Side-chain substitutions in a nanobody against a Verticillium glyoxalase-family protein

The target was a Verticillium protein containing a glyoxalase/fosfomycin resistance/dioxygenase domain, and the sequence used may represent only one domain of it.

Target sequence: MSTKPTFFINASTSSPEEAKVFYTALGFTPAEWCDVPTTKALILPAPNEKICLMIHAVDCFKKFIPPDATVADTAKTNETLLTIAVNSRDEVDALLAKAVAAGGKSDPYTMKDHGAEMGMYVRSFTDLDGHLWEAFFMDWQKTE

The starting binder was a nanobody of 112 residues: EVQLVESGGGLVQAGGSLRLSCVASGITLSEFLTAWYRQPPGNERDWVATIFRTIPYYADSVKGRFTVSRDNAKNTLYLQMNSLEPEDTATYYCWDLINEIWGQGTLVTVSS

Modelled complex:
Amino acid sequence: MSTKPTFFINASTSSPEEAKVFYTALGFTPAEWCDVPTTKALILPAPNEKICLMIHAVDCFKKFIPPDATVADTAKTNETLLTIAVNSRDEVDALLAKAVAAGGKSDPYTMKDHGAEMGMYVRSFTDLDGHLWEAFFMDWQKTE
Amino acid sequence: EVQLVESGGGLVQAGGSLRLSCVASGITLSEFLTAWYRQPPGNERDWVATIFRTIPYYADSVKGRFTVSRDNAKNTLYLQMNSLEPEDTATYYCWDLINEIWGQGTLVTVSS
């Protein structure tokens, strides 16, 4: 049975089809109930299947915001950083490799030694529109 | 208790029209995401149309012929089906993603 999303992120894209290709390469699953030229529903890969990215062509996205609002240029501006947890350092690196292979940018900034002493491993990437993502793993400590 | 009930199915000639209704009881239909699916005889369930918030989306096979709508006052989802073809023959189900429930289905048979 399919996992039901309970959290939806709505974002804009210059090309829903290219975004679908990018996110599918990262292991996102296109949802059949919204896979059309103007909008793609993309369910995050395990363990985050309850989260769905709804990515809309700009003209469609404008229908979801106030009429006098503007759509951000995510290539140049940042409002949101999306951080997802994964199960290992290898999964962080694998996700980054998939993002780069799909045309995204890896490590647009560096978090030097942030949380490493507590077992945190974090890397970041952008999608084709410049949306910022982080993948992180927390290696919960072994207690003596 | 909590259920979705489809109605309006039946036998119709090709080129005809039907309007399906899906009435929710025990819950309020989600304004966020509701859909119609159909299951042709002997086949898997196929997506037909979705309302996401206020925006309708349609499968290519029904675009331009079917219209999905929601009447919040009647707690009802509708599917207006025009220019019906024999390939539209199926049991039609409504689905509410947020409430995680399906209706029992209503049979539509389109004769040539």

Residues are numbered sequentially along each chain, not by an antibody convention. Every structure and binding effect described here was a computational prediction, not a measurement.

The site on the target combined a strand surface bearing F8, N10 and M54, a loop running from E32 to V36 with T39 just beyond, a helix carrying K63 and F64, and the N-terminal loop around P5. In the starting model, the binder's CDR1 residues F32 and L33 lay against target F8. Its framework residues Y37 and W47 met the loop at target E32, CDR2 reached from that loop across to the helix, and CDR3 residues W95 and L97 touched target W33. Each step was compared with the reference, the best design so far.

Predicted affinity after L33->E/T50->I stood far below that of the reference, the starting design. Binder L33 had rested against target F8 and W33, and binder T50 had hydrogen-bonded to the backbone of target W33. The variant could not be placed reliably on the target. A charge between aromatic rings and the loss of a hydroxyl were both plausible causes, but the step did not separate them.

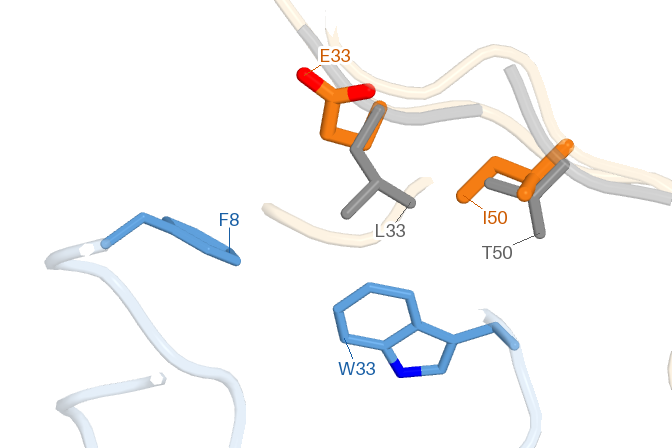
L33->E/T50->I laid onto the earlier design's pose near target F8 and W33, with old side chains gray, new ones orange and target residues blue. Throughout, dashed lines are the polar contacts of just the one model drawn; the text follows the consensus of the predictions, so the two can differ.

With F52->N/E100->Y, computed binding deteriorated sharply. Binder F52 had spanned target F8, N10, M54 and F64, whereas binder E100 only grazed target K4. No dependable pose emerged. Putting a small polar amide on a largely hydrophobic patch seemed the likelier problem, although the tyrosine could have contributed.

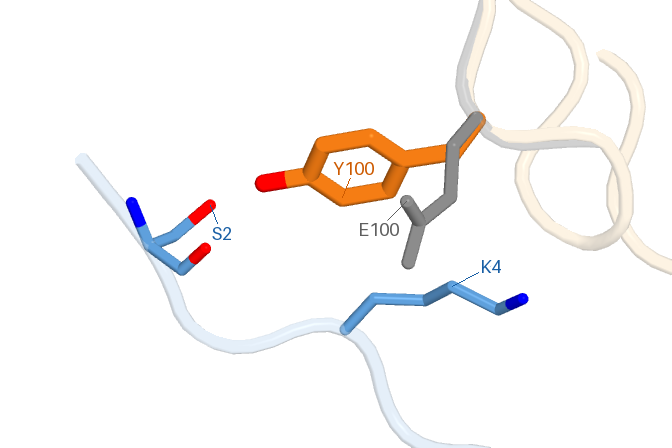
E100->Y laid onto the earlier design's pose, beside target S2 and K4.

The F32->Y variant seemed, in the prediction, to bind far less strongly than the reference. Binder F32 had leaned on target F8, and with tyrosine there the model found no convincing arrangement of the complex. Only a hydroxyl had been added, which suggested that this position lacked either room for it or a polar partner.

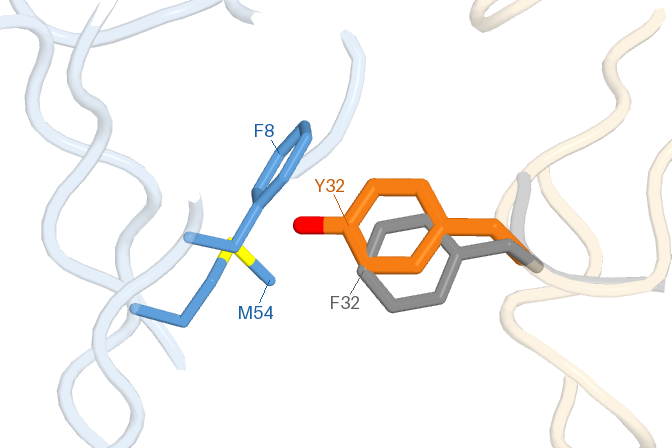
F32->Y laid onto the earlier design's pose, near target F8 and M54.

Once the binder acquired I55->V/Y57->F/L97->H, the complex was predicted to be more stable, and this design became the reference. Binder V55 kept the isoleucine's contacts with target K63 and F64. Binder F57 gave up the tyrosine's hydrogen bond to target T39, but stayed against C34, V36 and T39 and also reached C60. Binder H97 traded the leucine's contacts with target F8 and W33 for one with K4, remained on P5, and hydrogen-bonded to the P5 backbone. A polar ring may suit the exposed backbone of that loop, but none of the three substitutions could be credited alone.

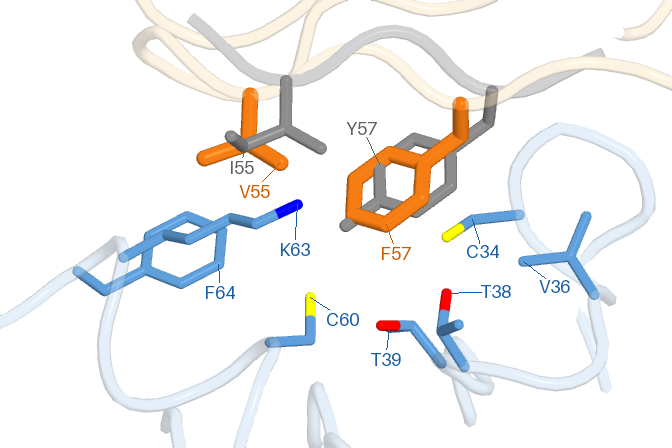
Y57->F and I55->V among target C34, V36, T38, T39, C60, K63 and F64.

There was reason to expect that E100->D made binding stronger, and it was carried into the new reference. Both acidic side chains lay against target K4, so the contacts did not explain the gain. Aspartate is shorter and less flexible, and perhaps held its charge near the lysine at a lower cost.

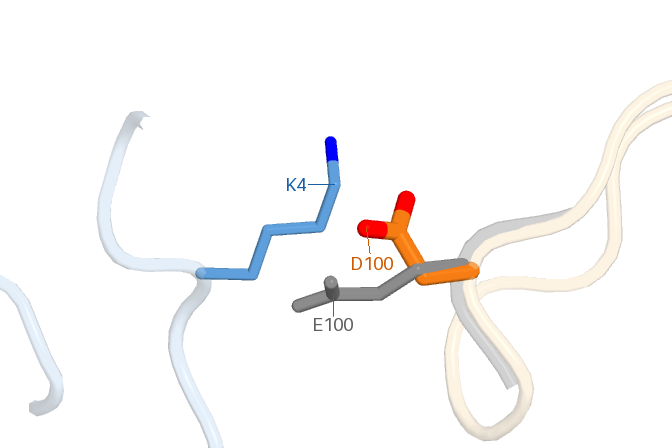
E100->D beside target K4.

Modelled affinity after R53->Y fell below that of the reference. The binder's arginine and its replacement both touched target F64, leaving no lost contact to blame. Arginine can lie along an aromatic ring while keeping its charged end in water, which the stiffer tyrosine may have imitated poorly.

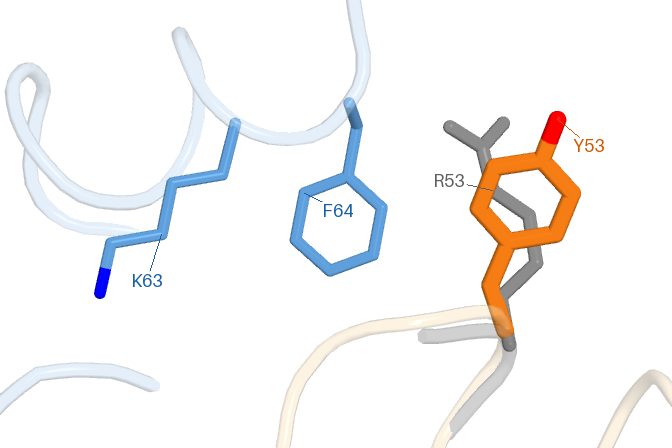
R53->Y near target K63 and F64.

For T50->L/Y58->F, predicted binding dropped steeply, and no pose could be trusted. Binder T50 had both touched target W33 and hydrogen-bonded to its backbone, while binder Y58 merely brushed target V36. Leucine is larger than threonine and cannot make that bond. As in the first step, suspicion fell on position 50, but again a second substitution accompanied it.

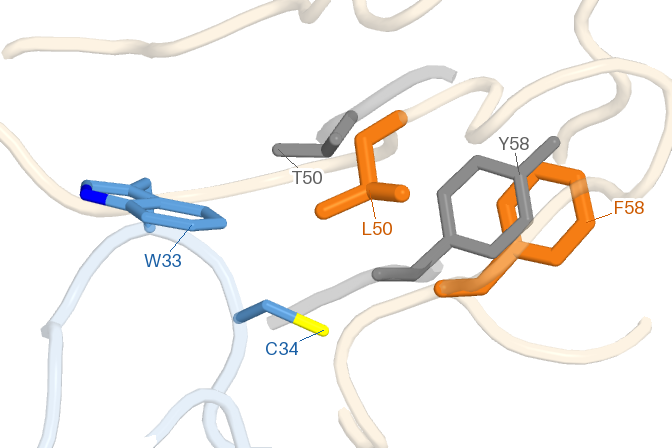
T50->L/Y58->F with target W33 and C34.

The T50->V/V55->W/F57->Q variant appeared in the computation to bind much less strongly than the reference, and its placement was uncertain. Valine kept the shape of binder T50 but removed the hydroxyl available to the backbone of target W33. Tryptophan added bulk where binder V55 had met target K63 and F64, and glutamine replaced the ring that had covered target C34, T39 and C60. Any of these could have disrupted the fit.

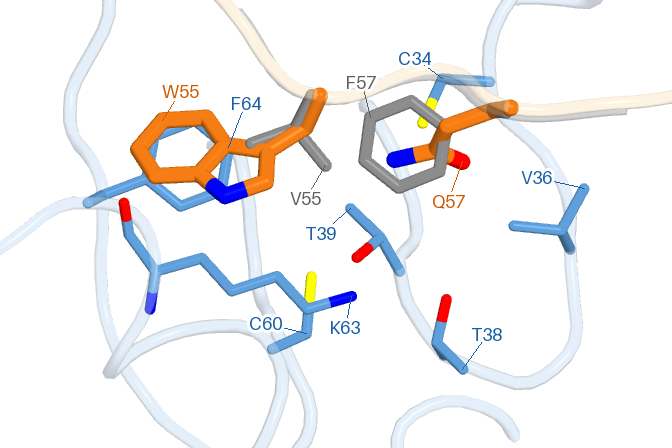
F57->Q and V55->W laid onto the earlier design's pose, with target C34, V36, T38, T39, C60, K63 and F64.

With F52->Y/V55->I in the binder, the modelled complex was about as stable as before, and the reference was kept. Binder Y52 retained the phenylalanine's contacts with target F8, M54 and F64, and now touched and hydrogen-bonded to N10. Binder I55 met target K63 and F64, as valine had. Either the new bond was worth little, or the return to isoleucine offset it.

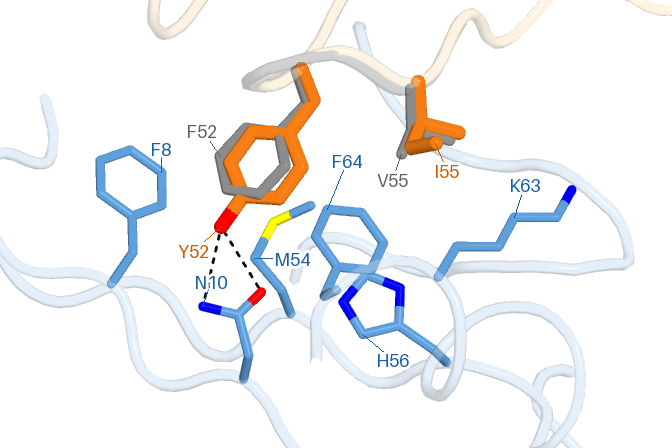
F52->Y/V55->I with target F8, N10, M54, H56, K63 and F64.

F57->Q/W95->E was expected to make binding far weaker. Binder F57 had covered target C34, T39 and C60, and binder W95 had lain against target K4 and W33. Without those rings the nanobody had no reliable position on the target. Flexible polar side chains probably could not replace their broad nonpolar surfaces, though the share of each was unknown.

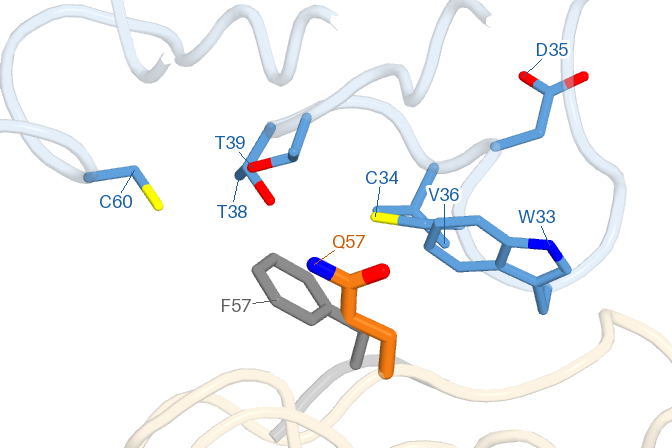
F57->Q near target W33, C34, D35, V36, T38, T39 and C60.

Computed affinity after F52->M stood below that of the reference. Binder M52 still reached target M54 and F64 but lost F8, which binder H97 now touched. Since methionine is also hydrophobic, this single substitution suggested that the patch preferred a flat ring able to bridge its residues.

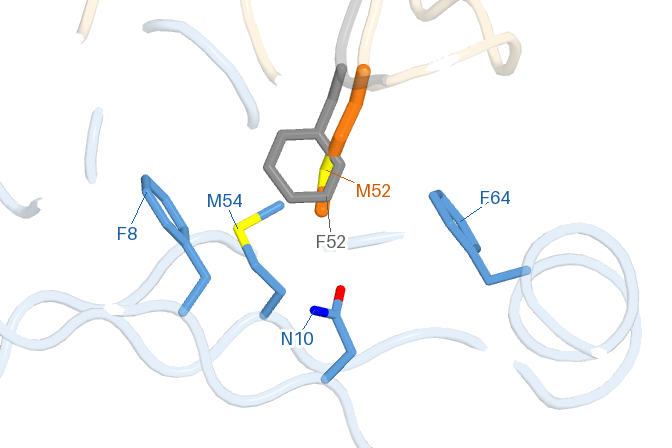
F52->M among target F8, N10, M54 and F64.

Under V55->Y/H97->E, predicted binding deteriorated greatly. Binder Y55 kept target K63 and F64, added C60 and hydrogen-bonded to K63. Binder E97 still touched target P5, but lost both K4 and the histidine's bond to the P5 backbone. A charged glutamate cannot donate a hydrogen bond, which may have mattered, or the tyrosine may have crowded the helix. Extra contacts at one position did not ensure a better design.

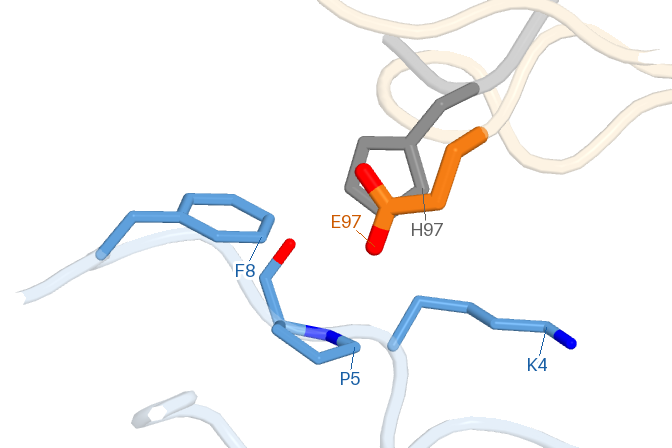
H97->E beside target K4, P5 and F8.

The F52->I/W95->L/H97->W variant was modelled as binding far less strongly than the reference. Binder I52 kept only target F64, losing F8 and M54. Binder L95 made no lasting contact where tryptophan had met target K4 and W33, and binder Y37 no longer rested against target E32. Binder W97 preserved the histidine's contacts, reached target F8 and W33, and bonded to K4 through its own backbone. Those additions apparently could not make up for the losses elsewhere.

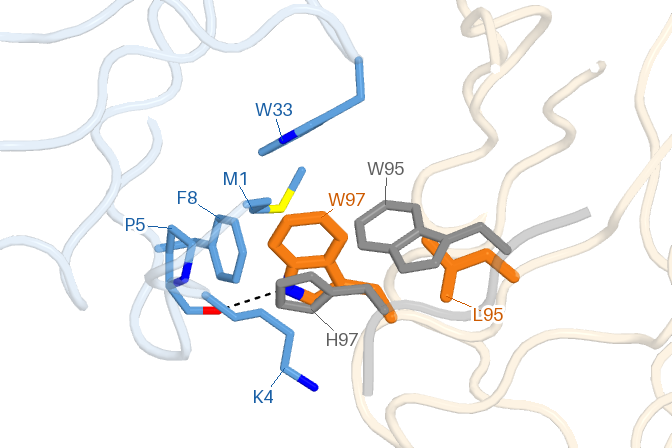
H97->W and W95->L with target M1, K4, P5, F8 and W33.

Given T50->S, the complex was predicted to be less stable. Binder S50 still hydrogen-bonded to the backbone of target W33 but no longer fitted snugly against that residue. Serine lacks only threonine's methyl group, so the methyl seemed to contribute. Together with the earlier nonpolar replacements, this suggested that both parts of threonine were useful.

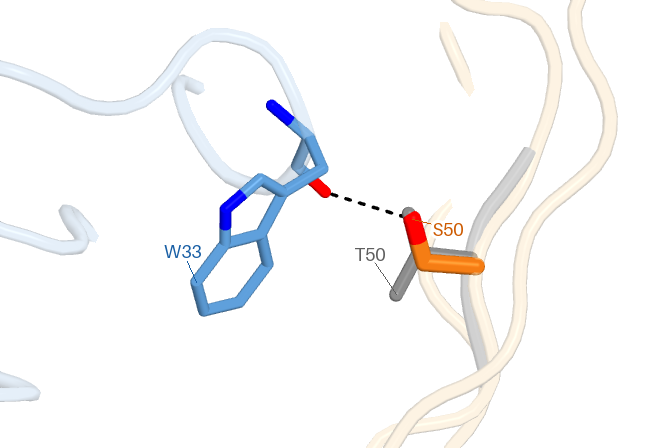
T50->S beside target W33.

There were computational grounds to expect that F52->Y/T54->S made binding stronger, and the variant became the reference. Binder Y52 again kept target F8, M54 and F64 while hydrogen-bonding to N10, and binder H97 gained contact with F8. Neither threonine nor serine at binder position 54 touched the target steadily. The new bond was an appealing explanation, but Y52 had brought no net gain alongside I55, so retaining V55 or an indirect effect of S54 on the loop may have mattered.

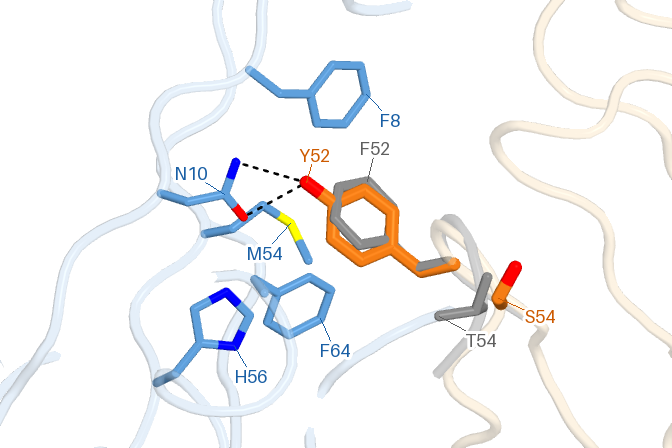
F52->Y/T54->S with target F8, N10, M54, H56 and F64.

Predicted affinity after H97->Y was about level with that of the reference, which therefore kept histidine. Binder Y97 still touched target K4 and F8 and bonded to the P5 backbone, and its own backbone now bonded to K4. However, it no longer nestled against P5, binder L33 and Y52 lost target F8, and binder D100 lost target K4. The gains and losses seemed to cancel.

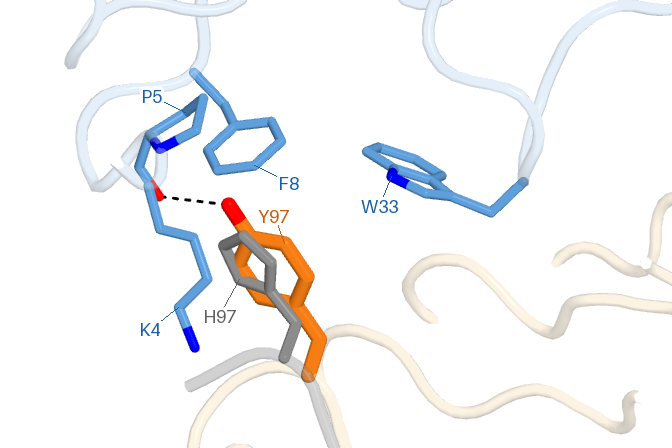
H97->Y near target K4, P5, F8 and W33.

The best design overall carried F52->Y/T54->S/I55->V/Y57->F/L97->H/E100->D. It was predicted to bind far better than the starting nanobody, with a confidently modelled interface.

Final sequence: EVQLVESGGGLVQAGGSLRLSCVASGITLSEFLTAWYRQPPGNERDWVATIYRSVPFYADSVKGRFTVSRDNAKNTLYLQMNSLEPEDTATYYCWDHINDIWGQGTLVTVSS

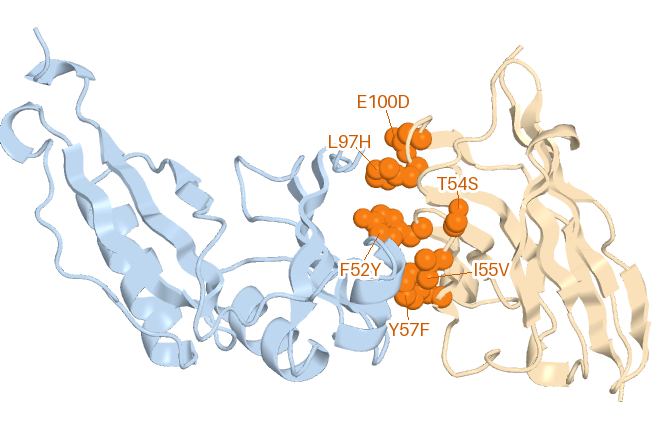
The whole final complex, with the target pale blue, the binder pale orange and the side chains that differ from the start as orange spheres.

The predictions favored a binder that covered the target's nonpolar surfaces and placed a few polar groups precisely. Around target F8 and W33, the favored designs kept binder F32, L33 and W95, with Y37 and W47 holding the loop at target E32. Position 50 was best as threonine, offering both a hydroxyl and a methyl to target W33. Position 52 called for an aromatic ring across target F8, M54 and F64, with tyrosine also reaching N10. The best design set R53 and a compact V55 against the helix, with S54 between them, and F57 against target C34, T39 and C60. At the target's N-terminal loop, histidine or tyrosine at 97 bonded to the P5 backbone, and aspartate was preferred to glutamate at 100 beside K4.

Taken singly, the substitutions to avoid were tyrosine at binder position 32 or 53, serine at 50 and methionine at 52. Evidence from combined substitutions was less specific, but it argued against nonpolar residues at 50, removing the rings at 52, 57 or 95, bulky aromatics at 55, and glutamate at 33 or 97.